# Substitutions in a minibinder against a Moraxella DUF4298 domain-containing protein

The starting design is an 85-residue minibinder that lays two helices against a DUF4298 domain-containing protein from Moraxella. All structures and effects on binding described here are predicted by computer, not measured in a laboratory.

Target sequence: MQQKISHYQALYREWLALQADNDKLMANLHRQNAITDELSAFYFNHHGQSDWQRYYEALENGADVDLTTDGEYSVMSQDTLWDMFCDERAFYERLSKFAQNRLHDLNNK

Starting design: MLNMLIRAFKQDVARIKRSLKDPAKIKKIAAQMLRKLEKSGVKLDPELVELLKRVADSDDPDEILRNIKEFIRKFKEYVEEVESQ

Predicted complex (target, then binder):
């Protein structure tokens, strides 16, 4: 009795600790969404040439701009922002499938 | 993801239309479009993909211009069909 109760108590304690990390994850996702929306407005334009595309063409033509980073890829590289948008979509597709599968399992209990 | 790719390709097509006198730049843009398509995982109309490949793989300016103009025409039709649904 005591050994089993202690085991289940330890499992619940671990579950609570992981839930706190999951709350931080949700806050991070909200912040990432806001960042993506701002970068999307820079990269895409509703009508005509986006600011990103205008800057990209200026750089191709020799515009003198400091593109130094802290080790990450430049946002003015051809692939950086496109890859970020694709990666974000892929992440949410995986997260959606994970959530749907878990809810399915819980609903069959 | 198809809507994002279409938005990006509309911008790339506009860039191509500004560069019709520069086949080397058109070839570069077509290669960039193929890279975006591959990264996106979108299954685009095979005729559109084949036209981009012909442009990206060609060294003949007349072939580049012919195939990219056909791409632009077919892409416009494709977008109109998708957006009408």
């Amino acid at each position: 009795m005591q050994q089993k109760i202690s085991h289940y108590q330890a499992l619940y304690r671990e579950w609570l600790a992981l839930q706190a990390d999951n709350d931080k994850l949700m806050a991070n996702l909200h912040r990432q969404n806001a960042i993506t929306d701002e970068l999307s407005a820079f990269y895409f334009n509703h009508h005509g040439q986006s600011d990103w595309q205008r800057y990209y063409e200026a750089l191709e033509n020799g515009a003198d701009v400091d593109l130094t980073t802290d080790g990450e890829y430049s946002v003015m590289s051809q692939d950086t922002l496109w890859d970020m948008f694709c990666d974000e979509r892929a992440f949410y597709e995986r997260l959606s499938k994970f959530a749907q599968n878990r809810l399915h399992d819980l609903n069959n209990k | 993801m198809l809507n994002m790719l279409i938005r990006a390709f509309k911008q790339d097509v506009a860039r191509i239309k500004r560069s019709l006198k520069d086949p080397a730049k058109i070839k570069k843009i077509a290669a960039q479009m193929l890279r975006k398509l591959e990264k996106s995982g979108v299954k685009l109309d095979p005729e559109l993909v084949e036209l981009l490949k012909r442009v990206a793989d060609s060294d003949d300016p007349d072939e580049i211009l012919r195939n990219i103009k056909e791409f632009i025409r077919k892409f416009k039709e494709y977008v109109e069909e998708v957006e009408s649904q």

Binder M1, along with M4, L5 and A8 of helix 1 and K36 and K39 of helix 2, surrounds target W82. On helix 1, R7 and Q11 meet the loop around target F44. Binder R15, R18 and K28 pair with an acidic patch at target E57 and E60, while binder R35 and K39 pair with another at target D79, D83 and D87. Each trial modifies the incumbent, the best design so far. Residues belong to the binder unless marked as the target's.

1. According to the prediction, the Q11→N/R15→H variant binds about as well as the incumbent. The shorter N11 trades hydrogen bonds with target Y43, N45 and Q53 for one to the backbone of target S50. H15 replaces arginine's salt bridges with hydrogen bonds to target Q53 and E60. Neither substitution is kept.

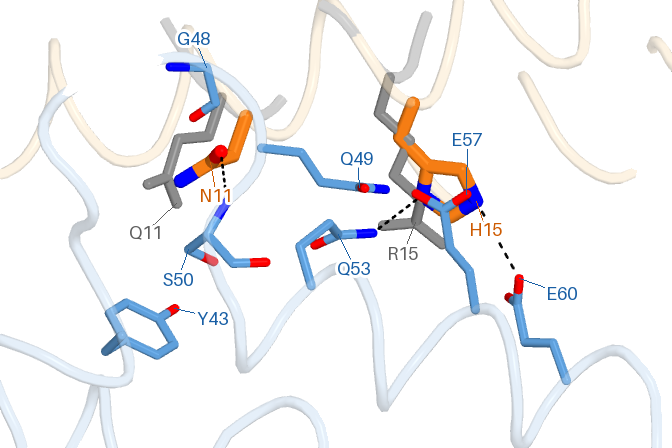
Q11→N/R15→H near target Y43, S50, Q53, E57 and E60, with old side chains gray, new ones orange and target residues blue. Here and below, any dashes link polar atoms that lie close in one sampled model; the description keeps to bonds found in a majority of the models.

2. Carrying M1→D, the binder is essentially unchanged in predicted binding. Methionine rests against target W82, C86 and R89, whereas aspartate reaches only target R89 and forms a salt bridge. The charge pair may offset the lost packing. M1 stays.

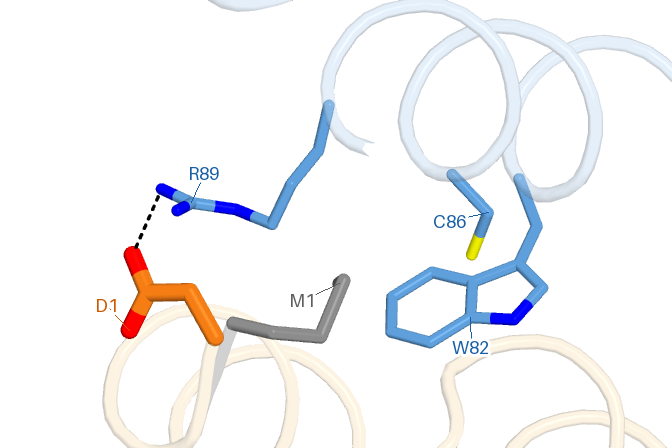
M1→D beside target W82, C86 and R89.

3. Computed against the incumbent, R35→K/K36→Y is strongly negative for binding. R35 ordinarily pairs with target D79 and D83, and K36 lies against target W82. The variant cannot be placed reliably on the target, so the damage cannot be traced to either substitution.

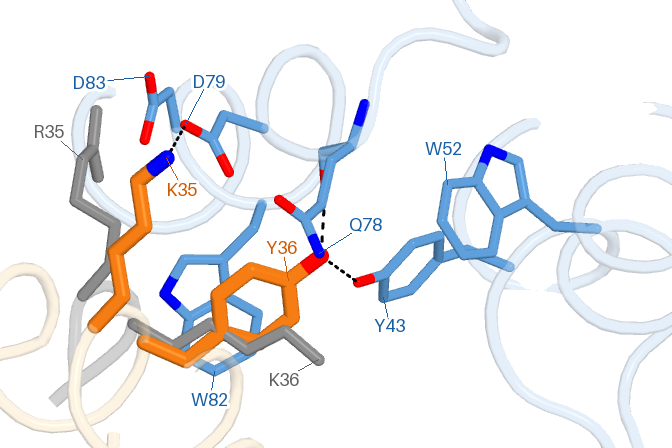
R35→K/K36→Y near target Y43, D79, W82 and D83.

4. Probably, R15→K/R35→P leaves the binder holding the target less tightly. K15 keeps the salt bridge to target E60 but not to E57. P35 loses the bridges to target D79 and D83, and proline may also distort helix 2.

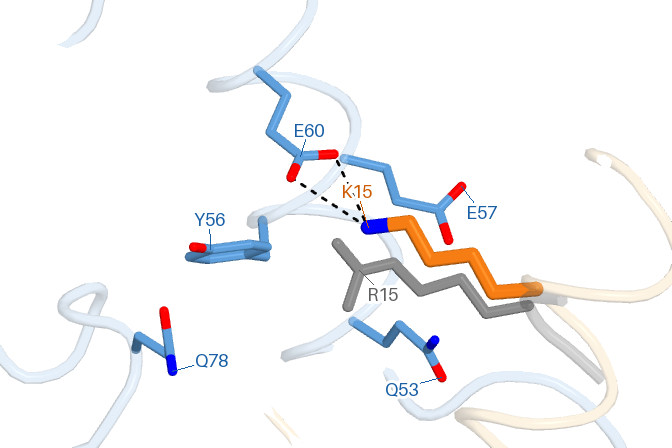
R15→K near target Q53, E57 and E60.

5. R15→K alone is likely on par with the incumbent, and is not kept. Lysine again lies against target E57 and pairs with target E60. Its harmlessness here points to the proline as the cause of the loss in trial 4.

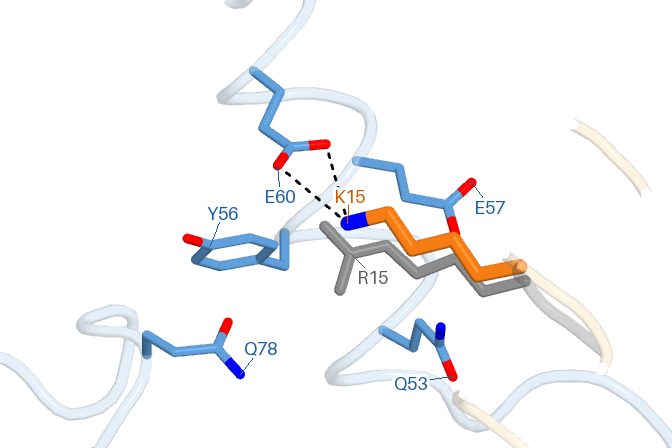
R15→K beside target Y56, E57 and E60.

6. Given R7→E/R15→L, the variant is expected to roughly equal the incumbent. E7 keeps contact with target F44 and adds a hydrogen bond to target H46. L15 touches target E57 without any salt bridge, suggesting that a charge there is dispensable, unless E7 compensates. The incumbent stands.

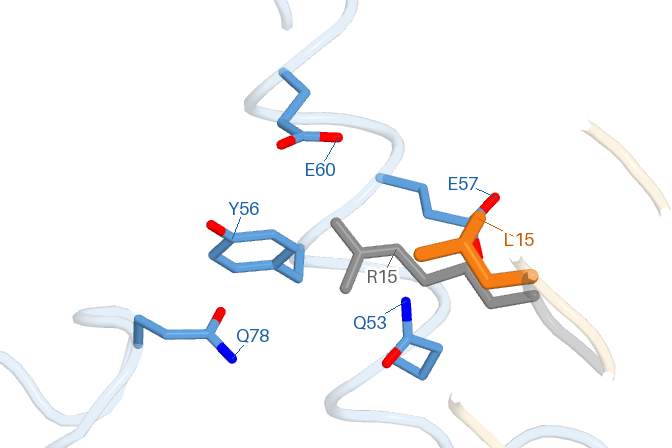
R15→L near target Q53, E57 and E60.

7. According to the prediction, the K28→Y/K39→E variant binds far worse than the incumbent. The original lysines pair with target E60 and D87, respectively, and no dependable pose emerges without them. E39 might be repelled by target D83 and D87, but its effect is not isolated.

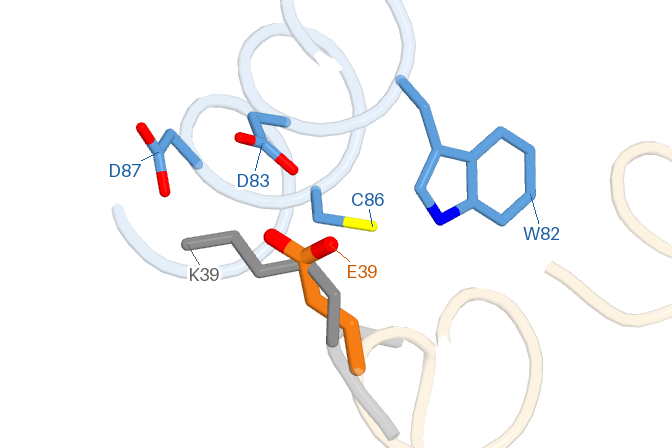
K39→E beside target W82, D83, C86 and D87.

8. Carrying R7→Y, the binder is about level with the incumbent in modelled binding. Tyrosine keeps contact with target F44 and adds packing and a hydrogen bond with target H46, while Q11 loses its bond to the backbone of target N45. As in trial 6, reaching target H46 brings no net gain, and R7 stays.

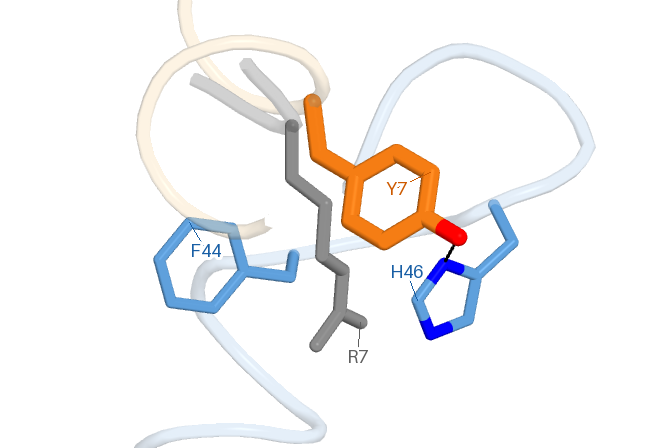
R7→Y beside target F44 and H46.

9. For L5→R, the computed outcome is a large loss of binding. Leucine sits against target W82, and the arginine variant finds no reliable placement. A long, charged side chain probably disrupts the nonpolar packing around the ring.

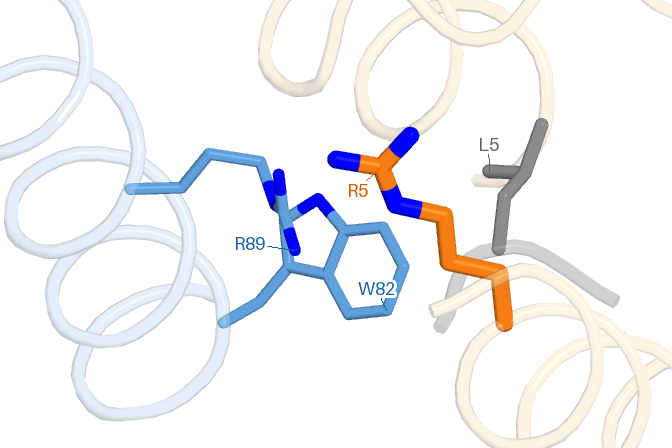
L5→R near target W82 and R89.

10. Probably, A14→G/K25→R leaves binding about as tight as before. On helix 2, R25 turns a glancing contact with target E60 into a salt bridge. Position 14 makes no lasting contact either way, though glycine may weaken helix 1 and mask a gain. The pair is not kept.

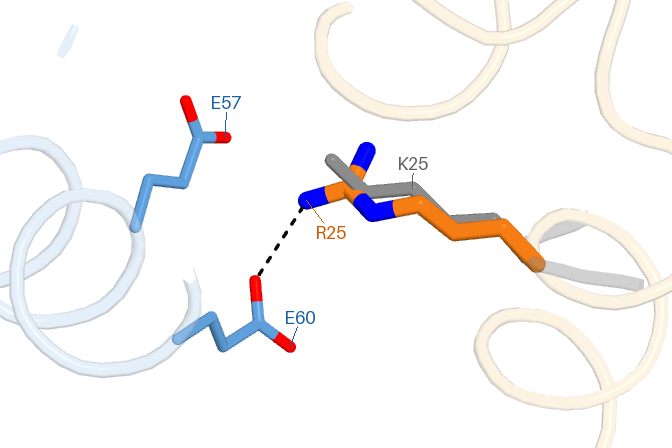
K25→R near target E57 and E60.

11. R15→H on its own likely makes a better binder, and becomes the incumbent. Histidine gives up the salt bridges to target E57 and E60, stays against E57 and hydrogen-bonds to target Q53. Nearby, Q11 shifts from target N45 to S50, and R18 meets target Q49. A compact polar ring seems to suit this site, and Q11→N may have cancelled the benefit in trial 1.

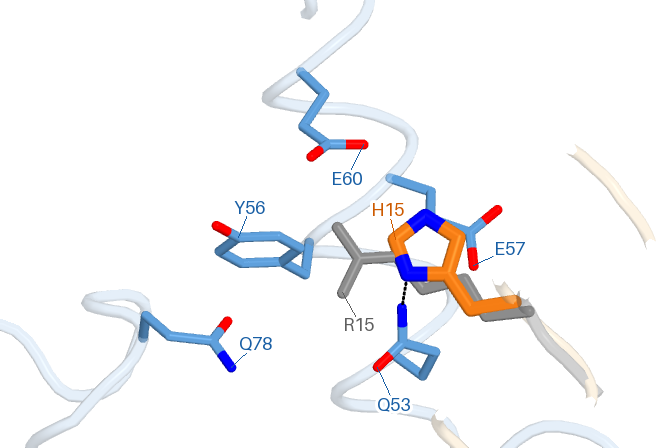
R15→H among target Q53, Y56, E57 and E60.

12. Given H15→R/K36→L, the variant is expected to fall far short of the incumbent. It undoes the histidine gain, alters a residue lying against target W82, and has no trustworthy pose. Since earlier designs dock with R15, suspicion falls mainly on L36, whose branched side chain may fit poorly beside the ring.

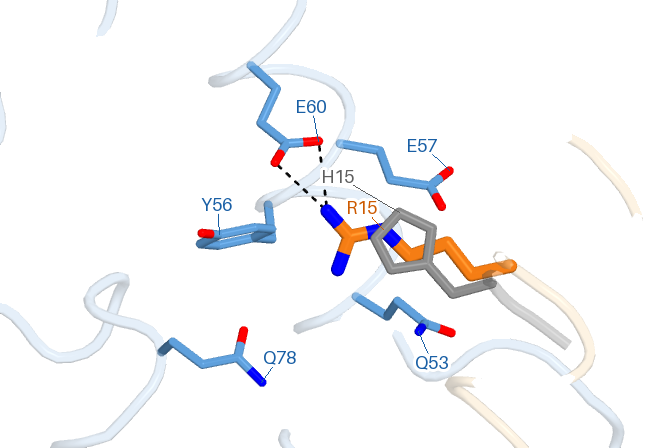
H15→R near target Q53, E57 and E60.

13. According to the prediction, the M1→Y/K36→R variant binds far worse than the incumbent. Y1 hydrogen-bonds to the backbone of target C86 but leaves target W82, while R36 retains lysine's contacts. D1 also leaves that tryptophan in trial 2 without penalty, so the contacts do not readily explain this loss.

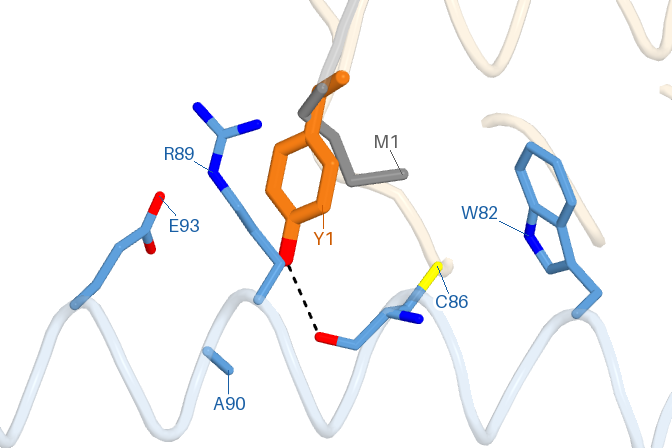
M1→Y near target W82, C86 and R89.

14. Carrying K25→R alone, the binder is improved in predicted binding and becomes the incumbent. K25 already pairs with target E60 in this background. Arginine keeps that bridge, packs against the glutamate and hydrogen-bonds to target N61, plausibly because its broad guanidinium group can serve both partners. Trial 10 differs in having G14 and R15, either of which could hide the benefit.

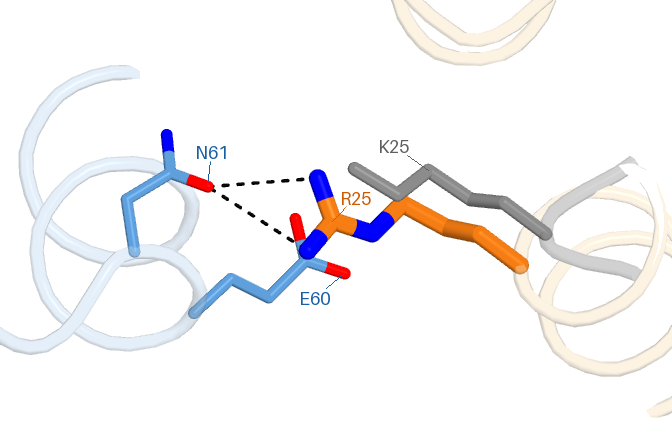
K25→R beside target E60 and N61.

15. Computed against the incumbent, A8→E is strongly negative for binding. Alanine tucks against target W82. Glutamate keeps that contact and adds a hydrogen bond to target Y43, but burying a larger, charged group between aromatic rings probably costs more than the bond returns.

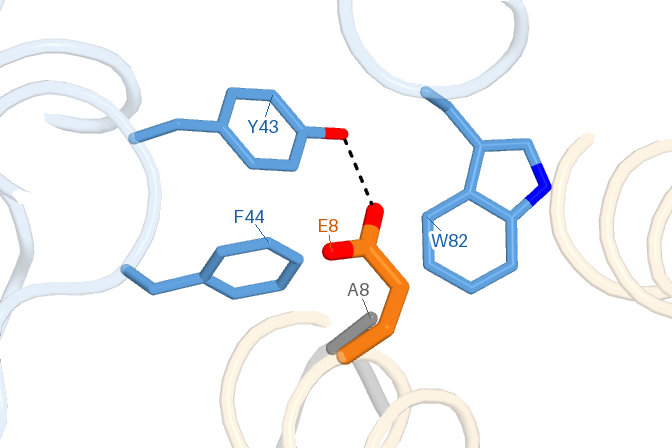
A8→E among target Y43, F44 and W82.

16. Probably, K28→R leaves the binder holding the target about as tightly. K28 no longer has its initial salt bridge to target E60, and arginine finds no stable partner either. K28 stays.

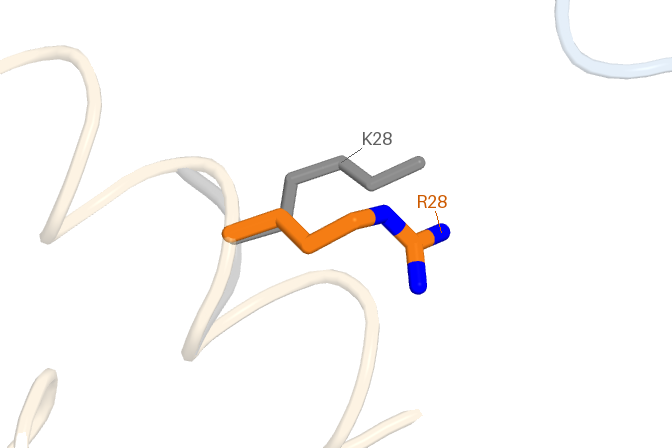
K28→R, with no target residue close enough to draw.

17. R18→M likely makes a much poorer binder than the incumbent. Arginine touches target Q49 and pairs with target E57, and methionine does neither. Hydrogen bonds from Q11 and H15 also rearrange. With position 15 no longer arginine, R18 may be an important charge anchor for helix 1.

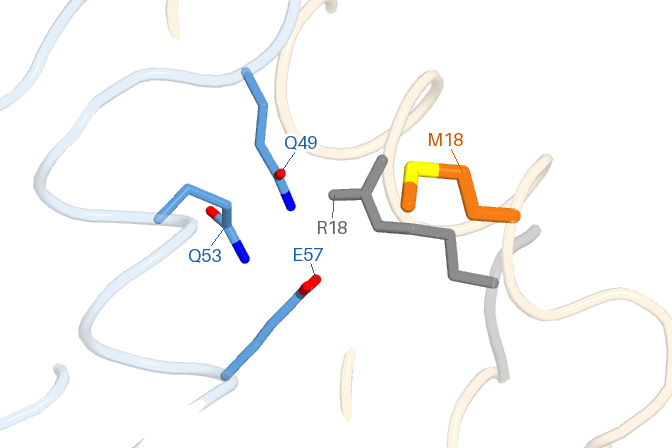
R18→M near target Q49, Q53 and E57.

18. Given Q11→K/H15→N, the variant is expected to fall far below the incumbent. K11 moves its hydrogen bonds from target Y43 and S50 to the backbone of target F44, N45 and G48. N15 only touches target Q53, whereas the incumbent's histidine bonds to target Q53 and E60 and rests on target Y56 and E57. R25 also loses its bond to target N61. Either substitution could be responsible.

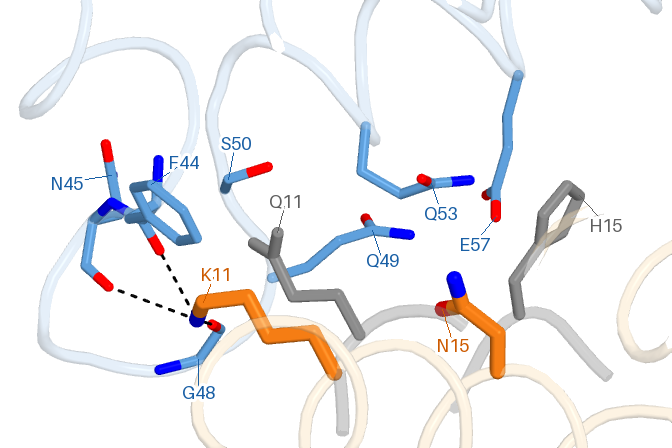
Q11→K/H15→N near target F44, N45, G48, S50, Q53 and E57.

19. According to the prediction, the I26→V/Q32→A variant binds better than the incumbent, and both helix 2 substitutions are kept. Position 26 has no persistent target contact before or after. A32 still touches target Q78 but loses glutamine's hydrogen bond, and R35 loses its bridge to target D83. These contacts do not explain the gain, which might come from alanine's preference for helices or from altered internal packing.

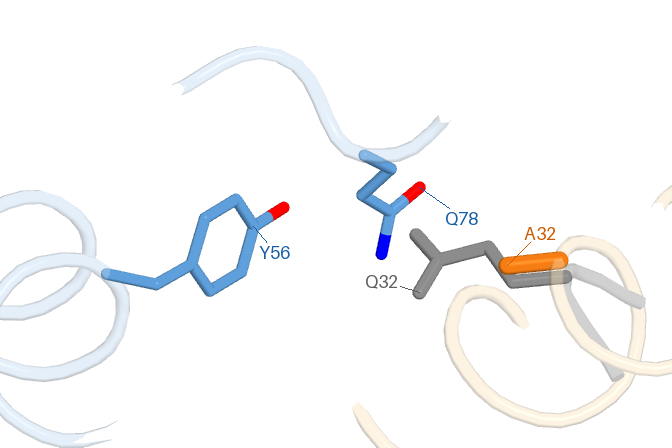
Q32→A near target Y56 and Q78.

The best design carries R15→H/K25→R/I26→V/Q32→A. Its interface is modelled with confidence, and it is predicted to bind far better than the starting design.

Final design: MLNMLIRAFKQDVAHIKRSLKDPARVKKIAAAMLRKLEKSGVKLDPELVELLKRVADSDDPDEILRNIKEFIRKFKEYVEEVESQ

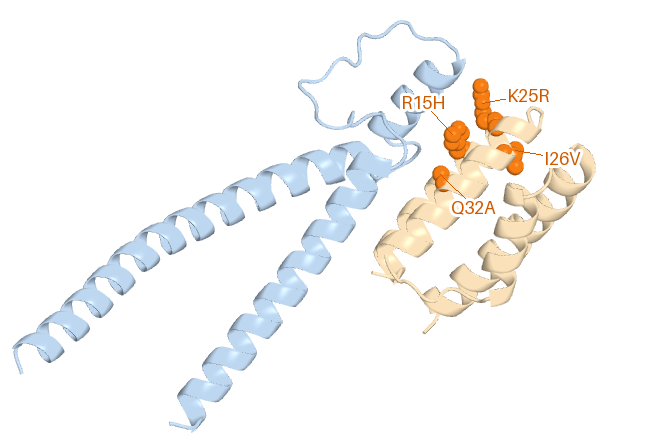
The whole final complex, with the target pale blue, the binder pale orange and side chains that differ from the start as orange spheres.

The predictions favor a binder that encloses target W82 with nonpolar M4 and L5, a small A8 and the long stems of K36 and K39. Along helix 1, they favor Q11 for hydrogen bonds to the target loop and H15 against target Q53, Y56 and E57. Positive charge suits positions with a steady acidic partner: R18 with target E57, R25 with target E60, R35 with target D79 and K39 with target D87. The smaller V26 and A32 are favored as a pair, and position 7 tolerates varied side chains.

The predictions argue against arginine at 5, glutamate at 8, loss of the charge at 18 and proline at 35. Replacing K36 or reversing the charge at 39 also looks risky, though both are tested only alongside other substitutions.